The target is an integron gene cassette protein from Hyphomonas, and the sequence used here may be one domain of it. The binder is a minibinder of 94 residues.

Target sequence: MANSIEYERNFAVFDADLPDDIVFSETGDISIPGGHALVQILASRLNAAGWQTNNPEQHEYYGWAFFVRQKQRKYWLLLQAGSSWLLICEPMGLFQKRAGFSSFLSALDRVLRATPIITKLSWHTRQDYEQGEVDRAKP

Starting binder: NDYFLNDREFVHVFYQGKEVLRDAENGEDYDPKDIKKLIKKQKKIIKRKKKYLEENEDNKEDKDYKKARSYAKKQKELLEELKELLEELEEEDD

Computed backbone of the complex, before any changes:
Amino acid sequence: MANSIEYERNFAVFDADLPDDIVFSETGDISIPGGHALVQILASRLNAAGWQTNNPEQHEYYGWAFFVRQKQRKYWLLLQAGSSWLLICEPMGLFQKRAGFSSFLSALDRVLRATPIITKLSWHTRQDYEQGEVDRAKP
Amino acid sequence: NDYFLNDREFVHVFYQGKEVLRDAENGEDYDPKDIKKLIKKQKKIIKRKKKYLEENEDNKEDKDYKKARSYAKKQKELLEELKELLEELEEEDD
Repeated sequence: MANSIEYERNFAVFDADLPDDIVFSETGDISIPGGHALVQILASRLNAAGWQTNNPEQHEYYGWAFFVRQKQRKYWLLLQAGSSWLLICEPMGLFQKRAGFSSFLSALDRVLRATPIITKLSWHTRQDYEQGEVDRAKP
Repeated sequence: NDYFLNDREFVHVFYQGKEVLRDAENGEDYDPKDIKKLIKKQKKIIKRKKKYLEENEDNKEDKDYKKARSYAKKQKELLEELKELLEELEEEDD
């Protein structure tokens, strides 16, 4: 178990009070996934908190993703809209330690909690999220 | 414990499959047992989405129906790619 990400609560689950901006193609397939407006807000708020971000980009048909950077720390964030929203954060690069990642997750938590349209935020490990273990989530 | 029965669980499992294929393309070796476990999860999620689609076939213009159909279609394509990767890994171990 050398990969430290498995032990971190890096899956943020929350409600967000925004219109669904999903777009479907003429054949009924998802053309543009929902979450574009919120991912732009999150990137802007992280910029205001001192993190460098790129412009969020559509990630496949199911979400929006961007990078967050400060000094030697770089993270990848993936936002997925749904009945509950999911924001996944992963560290980039082999040299990032668990402690540095935990510090970023704390900063991200503060940004999310400071965002008025976000409510009912909880944090899960990947395993707990996949298995539905809500009792181990961190509010 | 039905907290993760909706579309977010399905989307996350799809993301995991895409990451596995990307890592394999970049030369990372996966244990065939781990690929088998992921395939089993993928099949279970696909089955649940197919059941939803069957139960809601009268509501094909509904956004949730369209999302489920799109996810199931893409998940099935991903599942076939994972099966091909598994077959390759098992042949190399012989």

The site spans a set of target strands that includes F11, Y62, Q80 and E90, a helix carrying R126 to Q131, and nearby loops, including one around D20 to I30. All structures and binding outcomes here are computed, and none is measured. Each variant is compared with the template, meaning the best design so far, and replacements always refer to the binder.

## Variant 1: V11S and K67Y

V11S makes a helix 1 side chain polar, and K67Y makes one in helix 3 aromatic. The starting design cannot be placed reliably on the target, so neither old residue has known contacts. Computed binding goes down, and the template stays. The variant has no reliable placement either, leaving the drop unexplained.

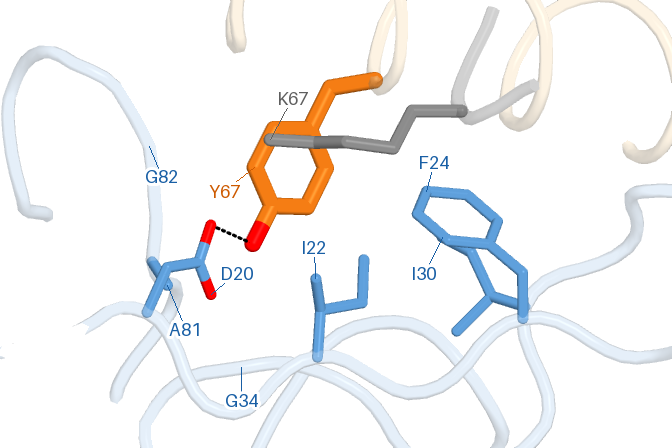
K67Y near target D20, I22 and F24, with the old side chain gray, the new one orange and target residues blue. These views use one predicted model apiece and draw its polar contacts as dashes; a bond that most other predictions lack is treated as absent in the text.

## Variant 2: Y15I and Q16Y

Y15I and Q16Y change neighbours in helix 1, again with no known contacts. The modelled interaction stays about the same, and neither is kept. The binder's position remains uncertain, so this says little about either residue.

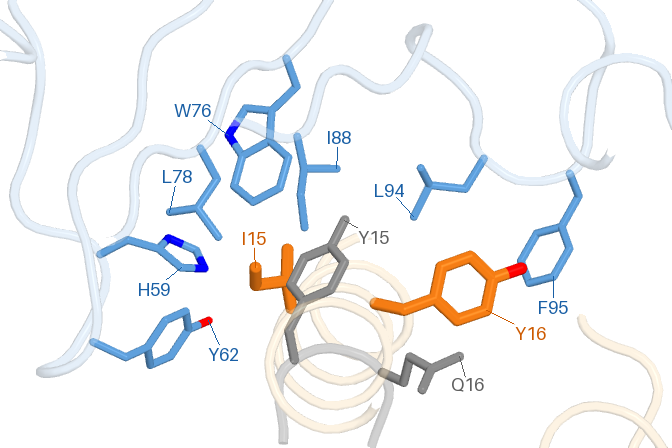
Y15I and Q16Y with target H59, Y62, W76, L78 and I88.

## Variant 3: R8Q and K63T

R8Q in helix 1 and K63T in helix 3 each remove a positive charge whose partners, if any, are unknown. The predicted effect is negative, and both are dropped. The lost charges may matter, but there is no dependable pose to show how.

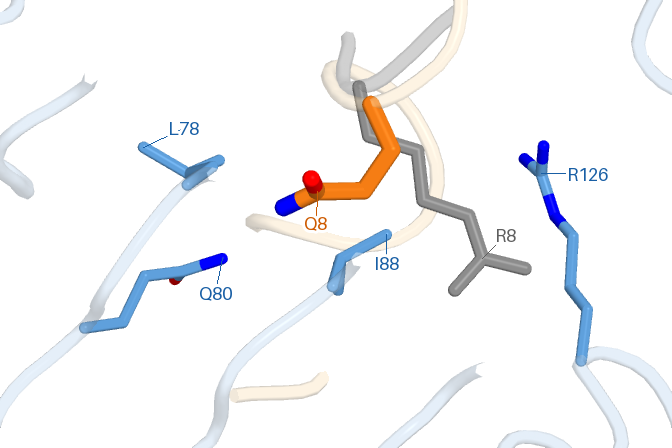
R8Q with target L78, Q80, I88 and R126, the old binder laid onto the new pose.

## Variant 4: V11K and K67R

V11K adds a long, positive side chain to helix 1, while K67R keeps the charge in helix 3. Neither old residue has an established partner. By the model, this variant is more likely to bind, and it becomes the template.

A pose now emerges. Binder K11 grazes target Y129, and binder R67 forms a salt bridge with target D20 while resting against I22. Either replacement could be what settles the binder.

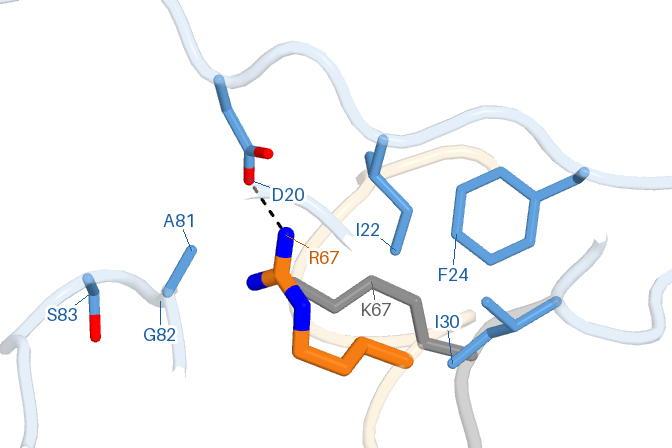
K67R with target D20, I22, F24 and I30.

## Variant 5: K11G and K63E

K11G removes the side chain that grazes target Y129. K63E reverses the charge of a helix 3 lysine that lies against target D20 and I22 and hydrogen bonds to the D20 backbone. Computed binding falls sharply, so the template is retained.

The reliable pose is lost. Glycine tends to destabilize helices, and glutamate may be repelled by target D20, so both are plausible causes.

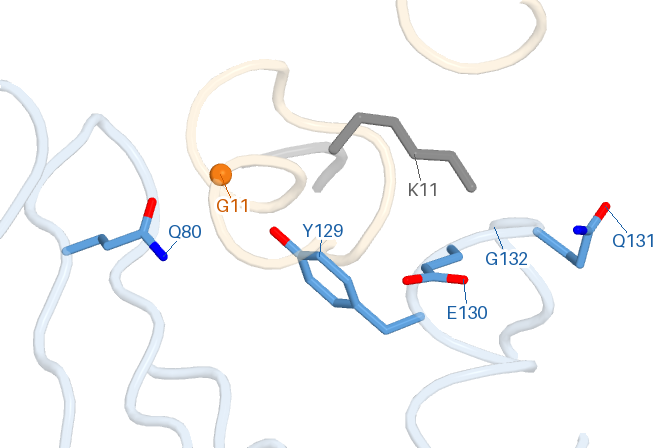
K11G with target Q80, Y129 and E130, the variant laid onto the earlier design's pose.

## Variant 6: Q16R and R67I

Q16R changes a residue lying against target R126, and R67I replaces the arginine touching target D20 and I22. The predicted effect is roughly neutral, and neither is carried forward.

The pose shifts. Binder R16 pairs with target E130 but sits near the like charge of R126. Binder I67 meets hydrophobic target I22, F24 and I30, while binder K63 takes up a salt bridge to D20. Gains and losses may cancel.

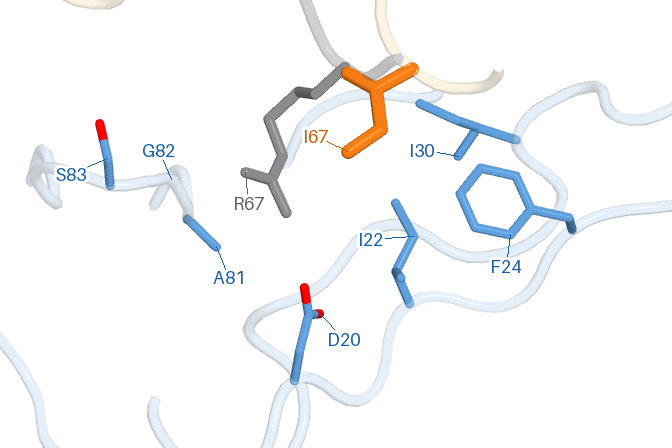
R67I with target D20, I22, F24 and I30.

## Variant 7: D2S and R48H

D2S alters a helix 1 residue with no lasting target contact, and R48H a helix 2 residue that only brushes target E130. Computed binding holds about level, and the template stands. Neither new residue touches the target consistently, which fits positions outside the main interface.

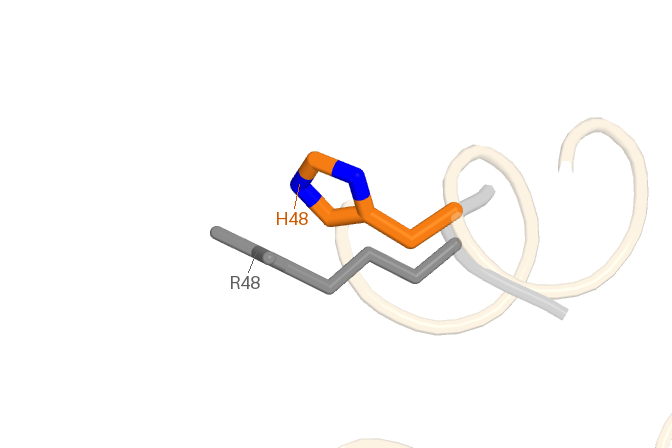
R48H with the old binder laid onto the new pose, and no target residue close enough to draw.

## Variant 8: H12F and F14M

H12F replaces a histidine whose backbone hydrogen bonds to target Q80. F14M replaces a ring lying against target Y61 and Y62. The modelled interaction gets much stronger, and this is the new template.

Binder F12 nestles among target F11, R126, Y129 and E130, while binder M14 stays on Y62. A nonpolar ring suits the aromatic faces and aliphatic stems around position 12, and probably explains much of the gain, though the replacements are not tested apart.

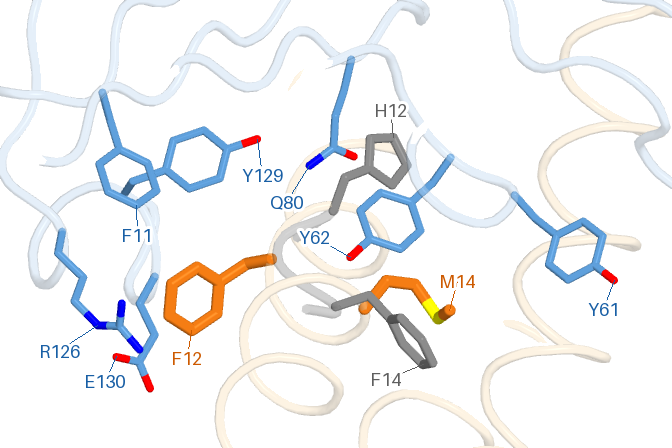
H12F and F14M with target F11, Y61, Y62, R126, Y129 and E130.

## Variant 9: Y15W and K18Y

Y15W enlarges a ring that contacts target F11, L78 and I88 and hydrogen bonds to E90. K18Y replaces a helix 1 lysine that touches target Y62 and forms a salt bridge with E60. The predicted effect is strongly negative, and the pair is discarded.

Binder W15 touches target F11, I88 and R126 but loses L78 and E90. Binder Y18 lies against target E60 with no charge to pair. Either the bulkier ring or the lost polar bonds could be responsible.

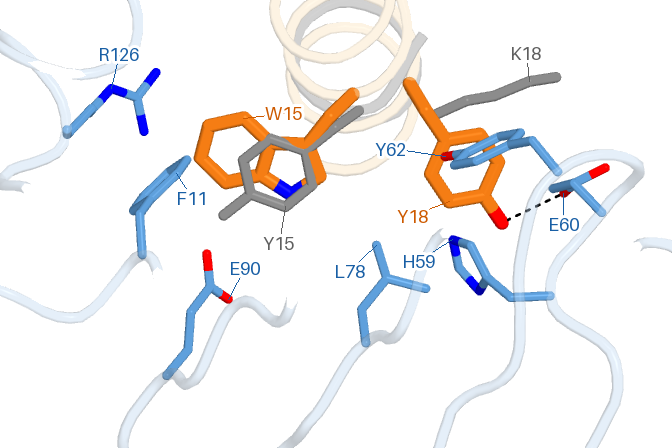
Y15W and K18Y with target F11, E60, Y62, L78, E90 and R126.

## Variant 10: K18Y and R67K

K18Y again replaces the lysine touching target E60 and Y62, this time with R67K, which changes a salt bridge partner of target D20. Computed binding goes up, and both enter the template.

Binder Y18 now lies against target H59 and W76, good partners for a ring. Binder K67 keeps the D20 bridge and touches target I22 and F24, and binder K63 also pairs with D20. The credit cannot be divided, but the result points to W15 as the main problem in variant 9.

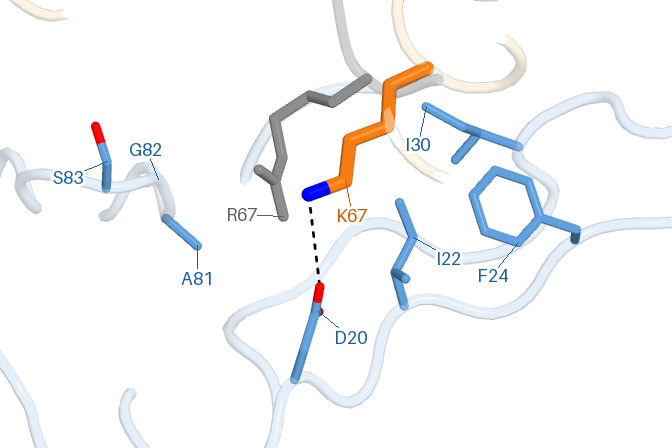
R67K with target D20, I22, F24 and I30.

## Variant 11: K37R and K66R

K37R changes a helix 2 lysine with no regular target contact, and K66R a helix 3 lysine resting on target F24 and G28. The model finds binding about as likely as before, so neither is adopted.

Binder R37 stays clear of the target, and R66 keeps only target F24. Binder Y18 moves toward target E60 and Y62. Both replacements preserve charge, which may be why they are tolerated.

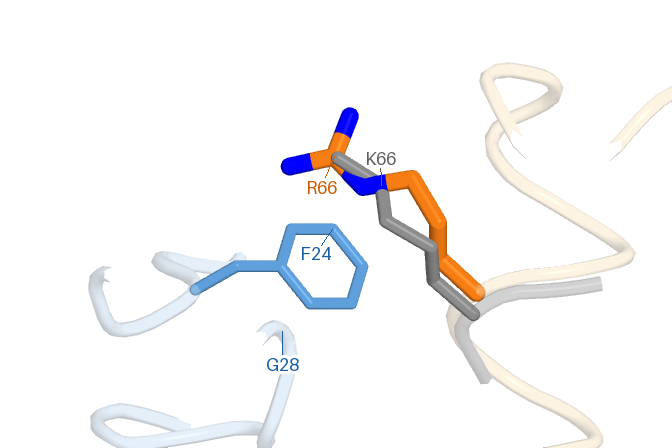
K66R with target F24 and G28.

## Variant 12: Y15W and K66R

Y15W replaces the tyrosine that touches target F11 and I88 and hydrogen bonds to E90. K66R replaces the lysine on target F24 and G28. The modelled interaction gets weaker, and the template is unchanged.

Binder W15 contacts target F11, L78, I88 and R126 but loses E90, and binder R66 again keeps only F24. Binder R69 also loses its salt bridge to target D29. Since K66R is tolerated in variant 11, tryptophan is the likelier cause.

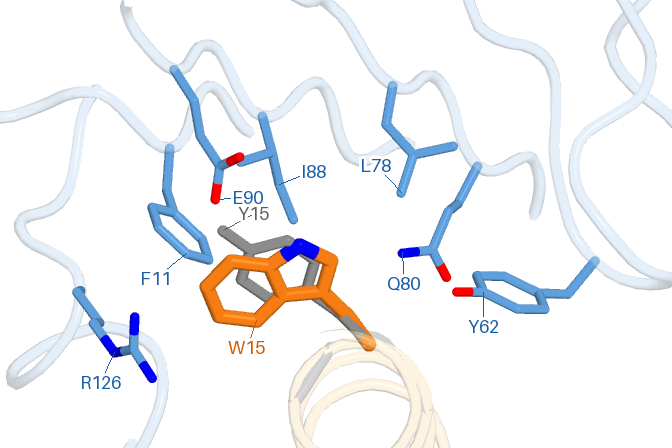
Y15W with target F11, L78, I88, E90 and R126.

## Variant 13: Y15W and K63L

Y15W, at the tyrosine beside target F11, I88 and E90, is now paired with K63L, which replaces a lysine bridging to target D20 and touching F24. This variant is less likely to bind, by the model, and is set aside.

Binder L63 keeps target F24 but cannot pair with D20, which may contribute. Binder W15 does hydrogen bond to target E90 here, so loss of that bond cannot explain every tryptophan result. Its bulk may simply fit less well.

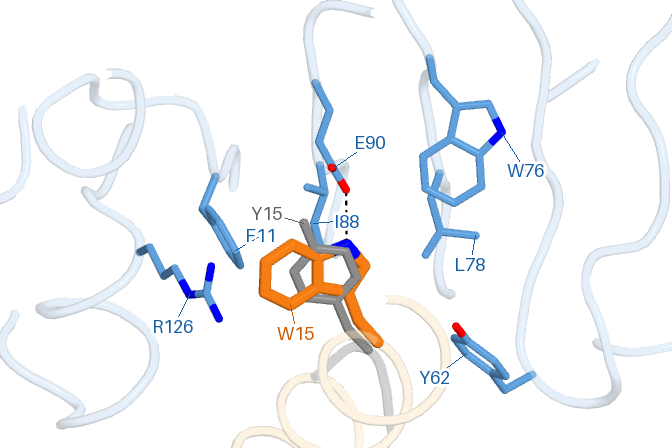
Y15W with target F11, L78, I88, E90 and R126.

## Variant 14: K11A and K74Y

K11A shortens a lysine that now runs along target Q80 and L86 and hydrogen bonds to the backbone of A81 and S84. K74Y replaces a helix 3 lysine touching target Y61. Computed binding drops, and neither is kept.

Binder A11 only skims target Q80, L86 and Y129. Binder Y74 keeps target Y61 and adds a hydrogen bond to the I30 backbone, while binder K67 loses its bridge to D20. The lost reach at position 11 is a likely cause, though it is not isolated.

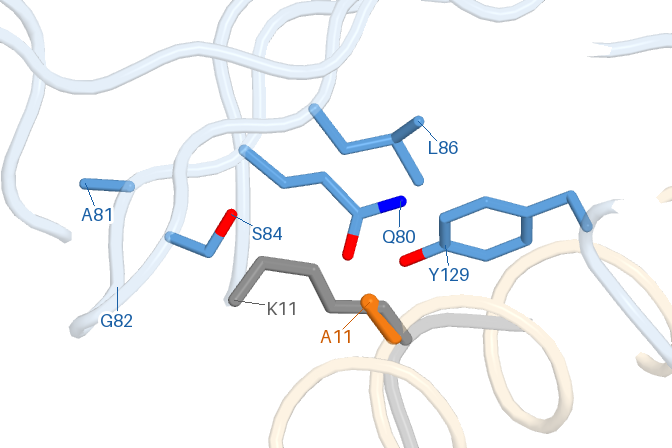
K11A with target Q80, A81, S84, L86 and Y129.

## Variant 15: K37R and E61K

K37R in helix 2 and E61K in a binder loop change residues with no persistent target contact. The predicted effect is negligible, and the template remains. Neither new side chain engages the target, which probably explains why even a charge reversal is tolerated.

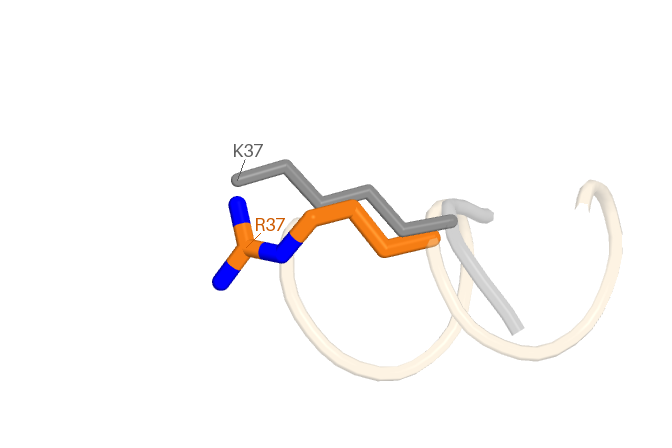
K37R, with no target residue near enough to be drawn.

## Variant 16: Y18A and R22M

Y18A removes the ring lying against target H59 and W76. R22M replaces a helix 1 arginine that forms a salt bridge with target E90. The modelled interaction becomes far weaker, and both are dropped.

Binder A18 just brushes target Y62, and M22 makes no lasting contact. This stretch of helix loses both aromatic packing and a charge pair, and either or both may account for the fall.

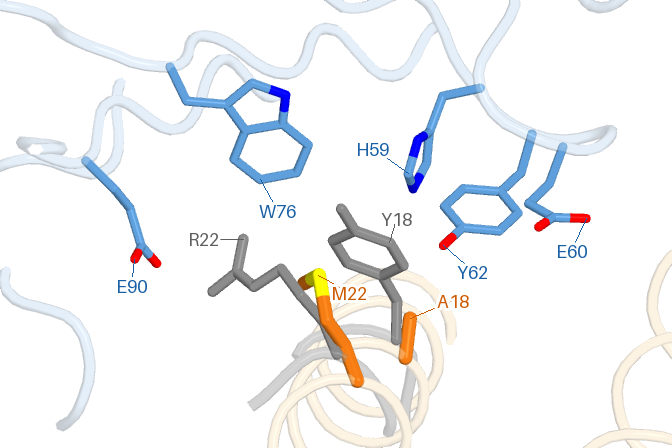
Y18A and R22M with target H59, Y62, W76 and E90.

## Variant 17: R8G and M14Y

R8G removes an arginine that touches target Y129 and G132 and hydrogen bonds to the backbone of Y129 and E130. M14Y replaces the methionine on target Y61 and Y62. Computed binding goes down, leaving the template in place.

Binder G8 keeps only a backbone hydrogen bond to target Y129. Binder Y14 stays on target Y62 and hydrogen bonds to H59, but loses Y61. The missing arginine may be the cause, in line with variant 3, though the larger residue at position 14 could contribute.

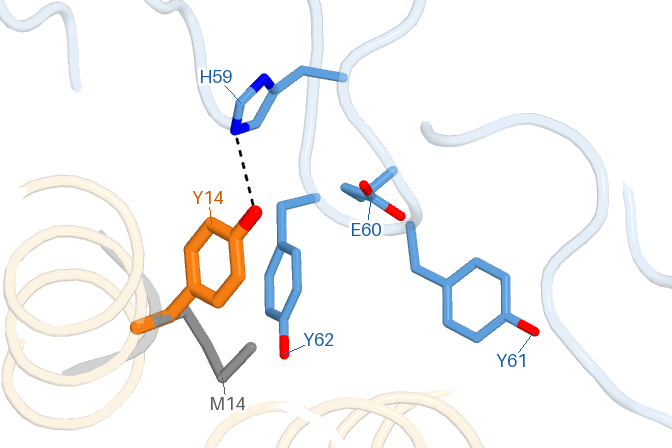
M14Y with target H59, E60, Y61 and Y62.

## Variant 18: K66Q and K67Y

K66Q replaces the lysine on target F24 and G28, and K67Y the lysine that bridges to target D20 and touches I22 and F24. The modelled interaction is essentially unchanged, and neither is taken forward.

Binder Q66 makes only glancing contact with target F24. Binder Y67 hydrogen bonds to target D20 and still covers I22 and F24, apparently substituting well enough for lysine.

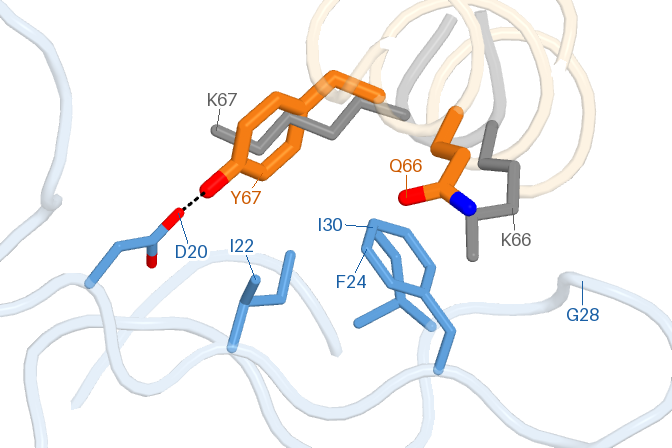
K66Q and K67Y with target D20, I22, F24, G28 and I30.

## The final design

The best design is variant 10, with a confidently predicted interface and far stronger computed binding than the start. It carries V11K, H12F, F14M and K18Y, and position 67 is back to lysine.

Final binder: NDYFLNDREFKFVMYQGYEVLRDAENGEDYDPKDIKKLIKKQKKIIKRKKKYLEENEDNKEDKDYKKARSYAKKQKELLEELKELLEELEEEDD

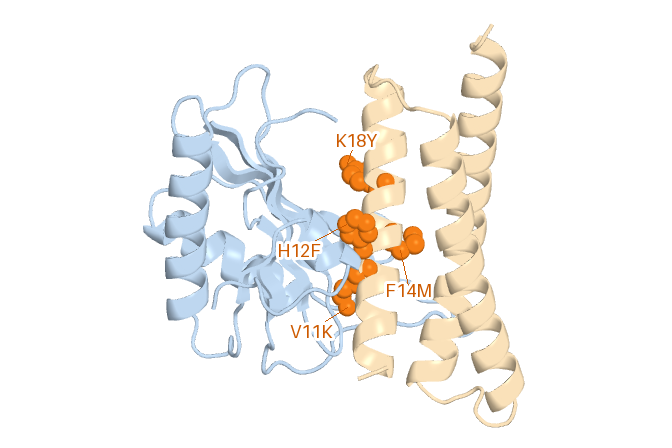
The final complex, with the target pale blue, the binder pale orange and side chains that differ from the start as orange spheres.

## What the target wants

The predictions favor a binder whose helix 1 carries the core of the interface, although every replacement was tested in a pair. Binder position 12 suits phenylalanine against target F11, R126 and Y129, and position 14 suits methionine against Y61 and Y62. Tyrosine fits at binder position 15, beside target I88 and E90, and at 18, beside H59 and W76. Long, positive side chains are favored around this core, with binder R8 and K11 reaching target backbone and R22 pairing with target E90.

Helix 3 covers the target loop from D20 to I30. The predictions favor lysine at binder position 63, next to target D20. Position 67 is more permissive, with lysine, arginine, isoleucine and tyrosine all able to lie against target I22. Binder positions 2, 37, 48 and 61 appear to matter little.

The predictions argue against tryptophan at binder position 15, small residues at 8, 11 or 18, and removing or reversing the positive charge at 22 or 63.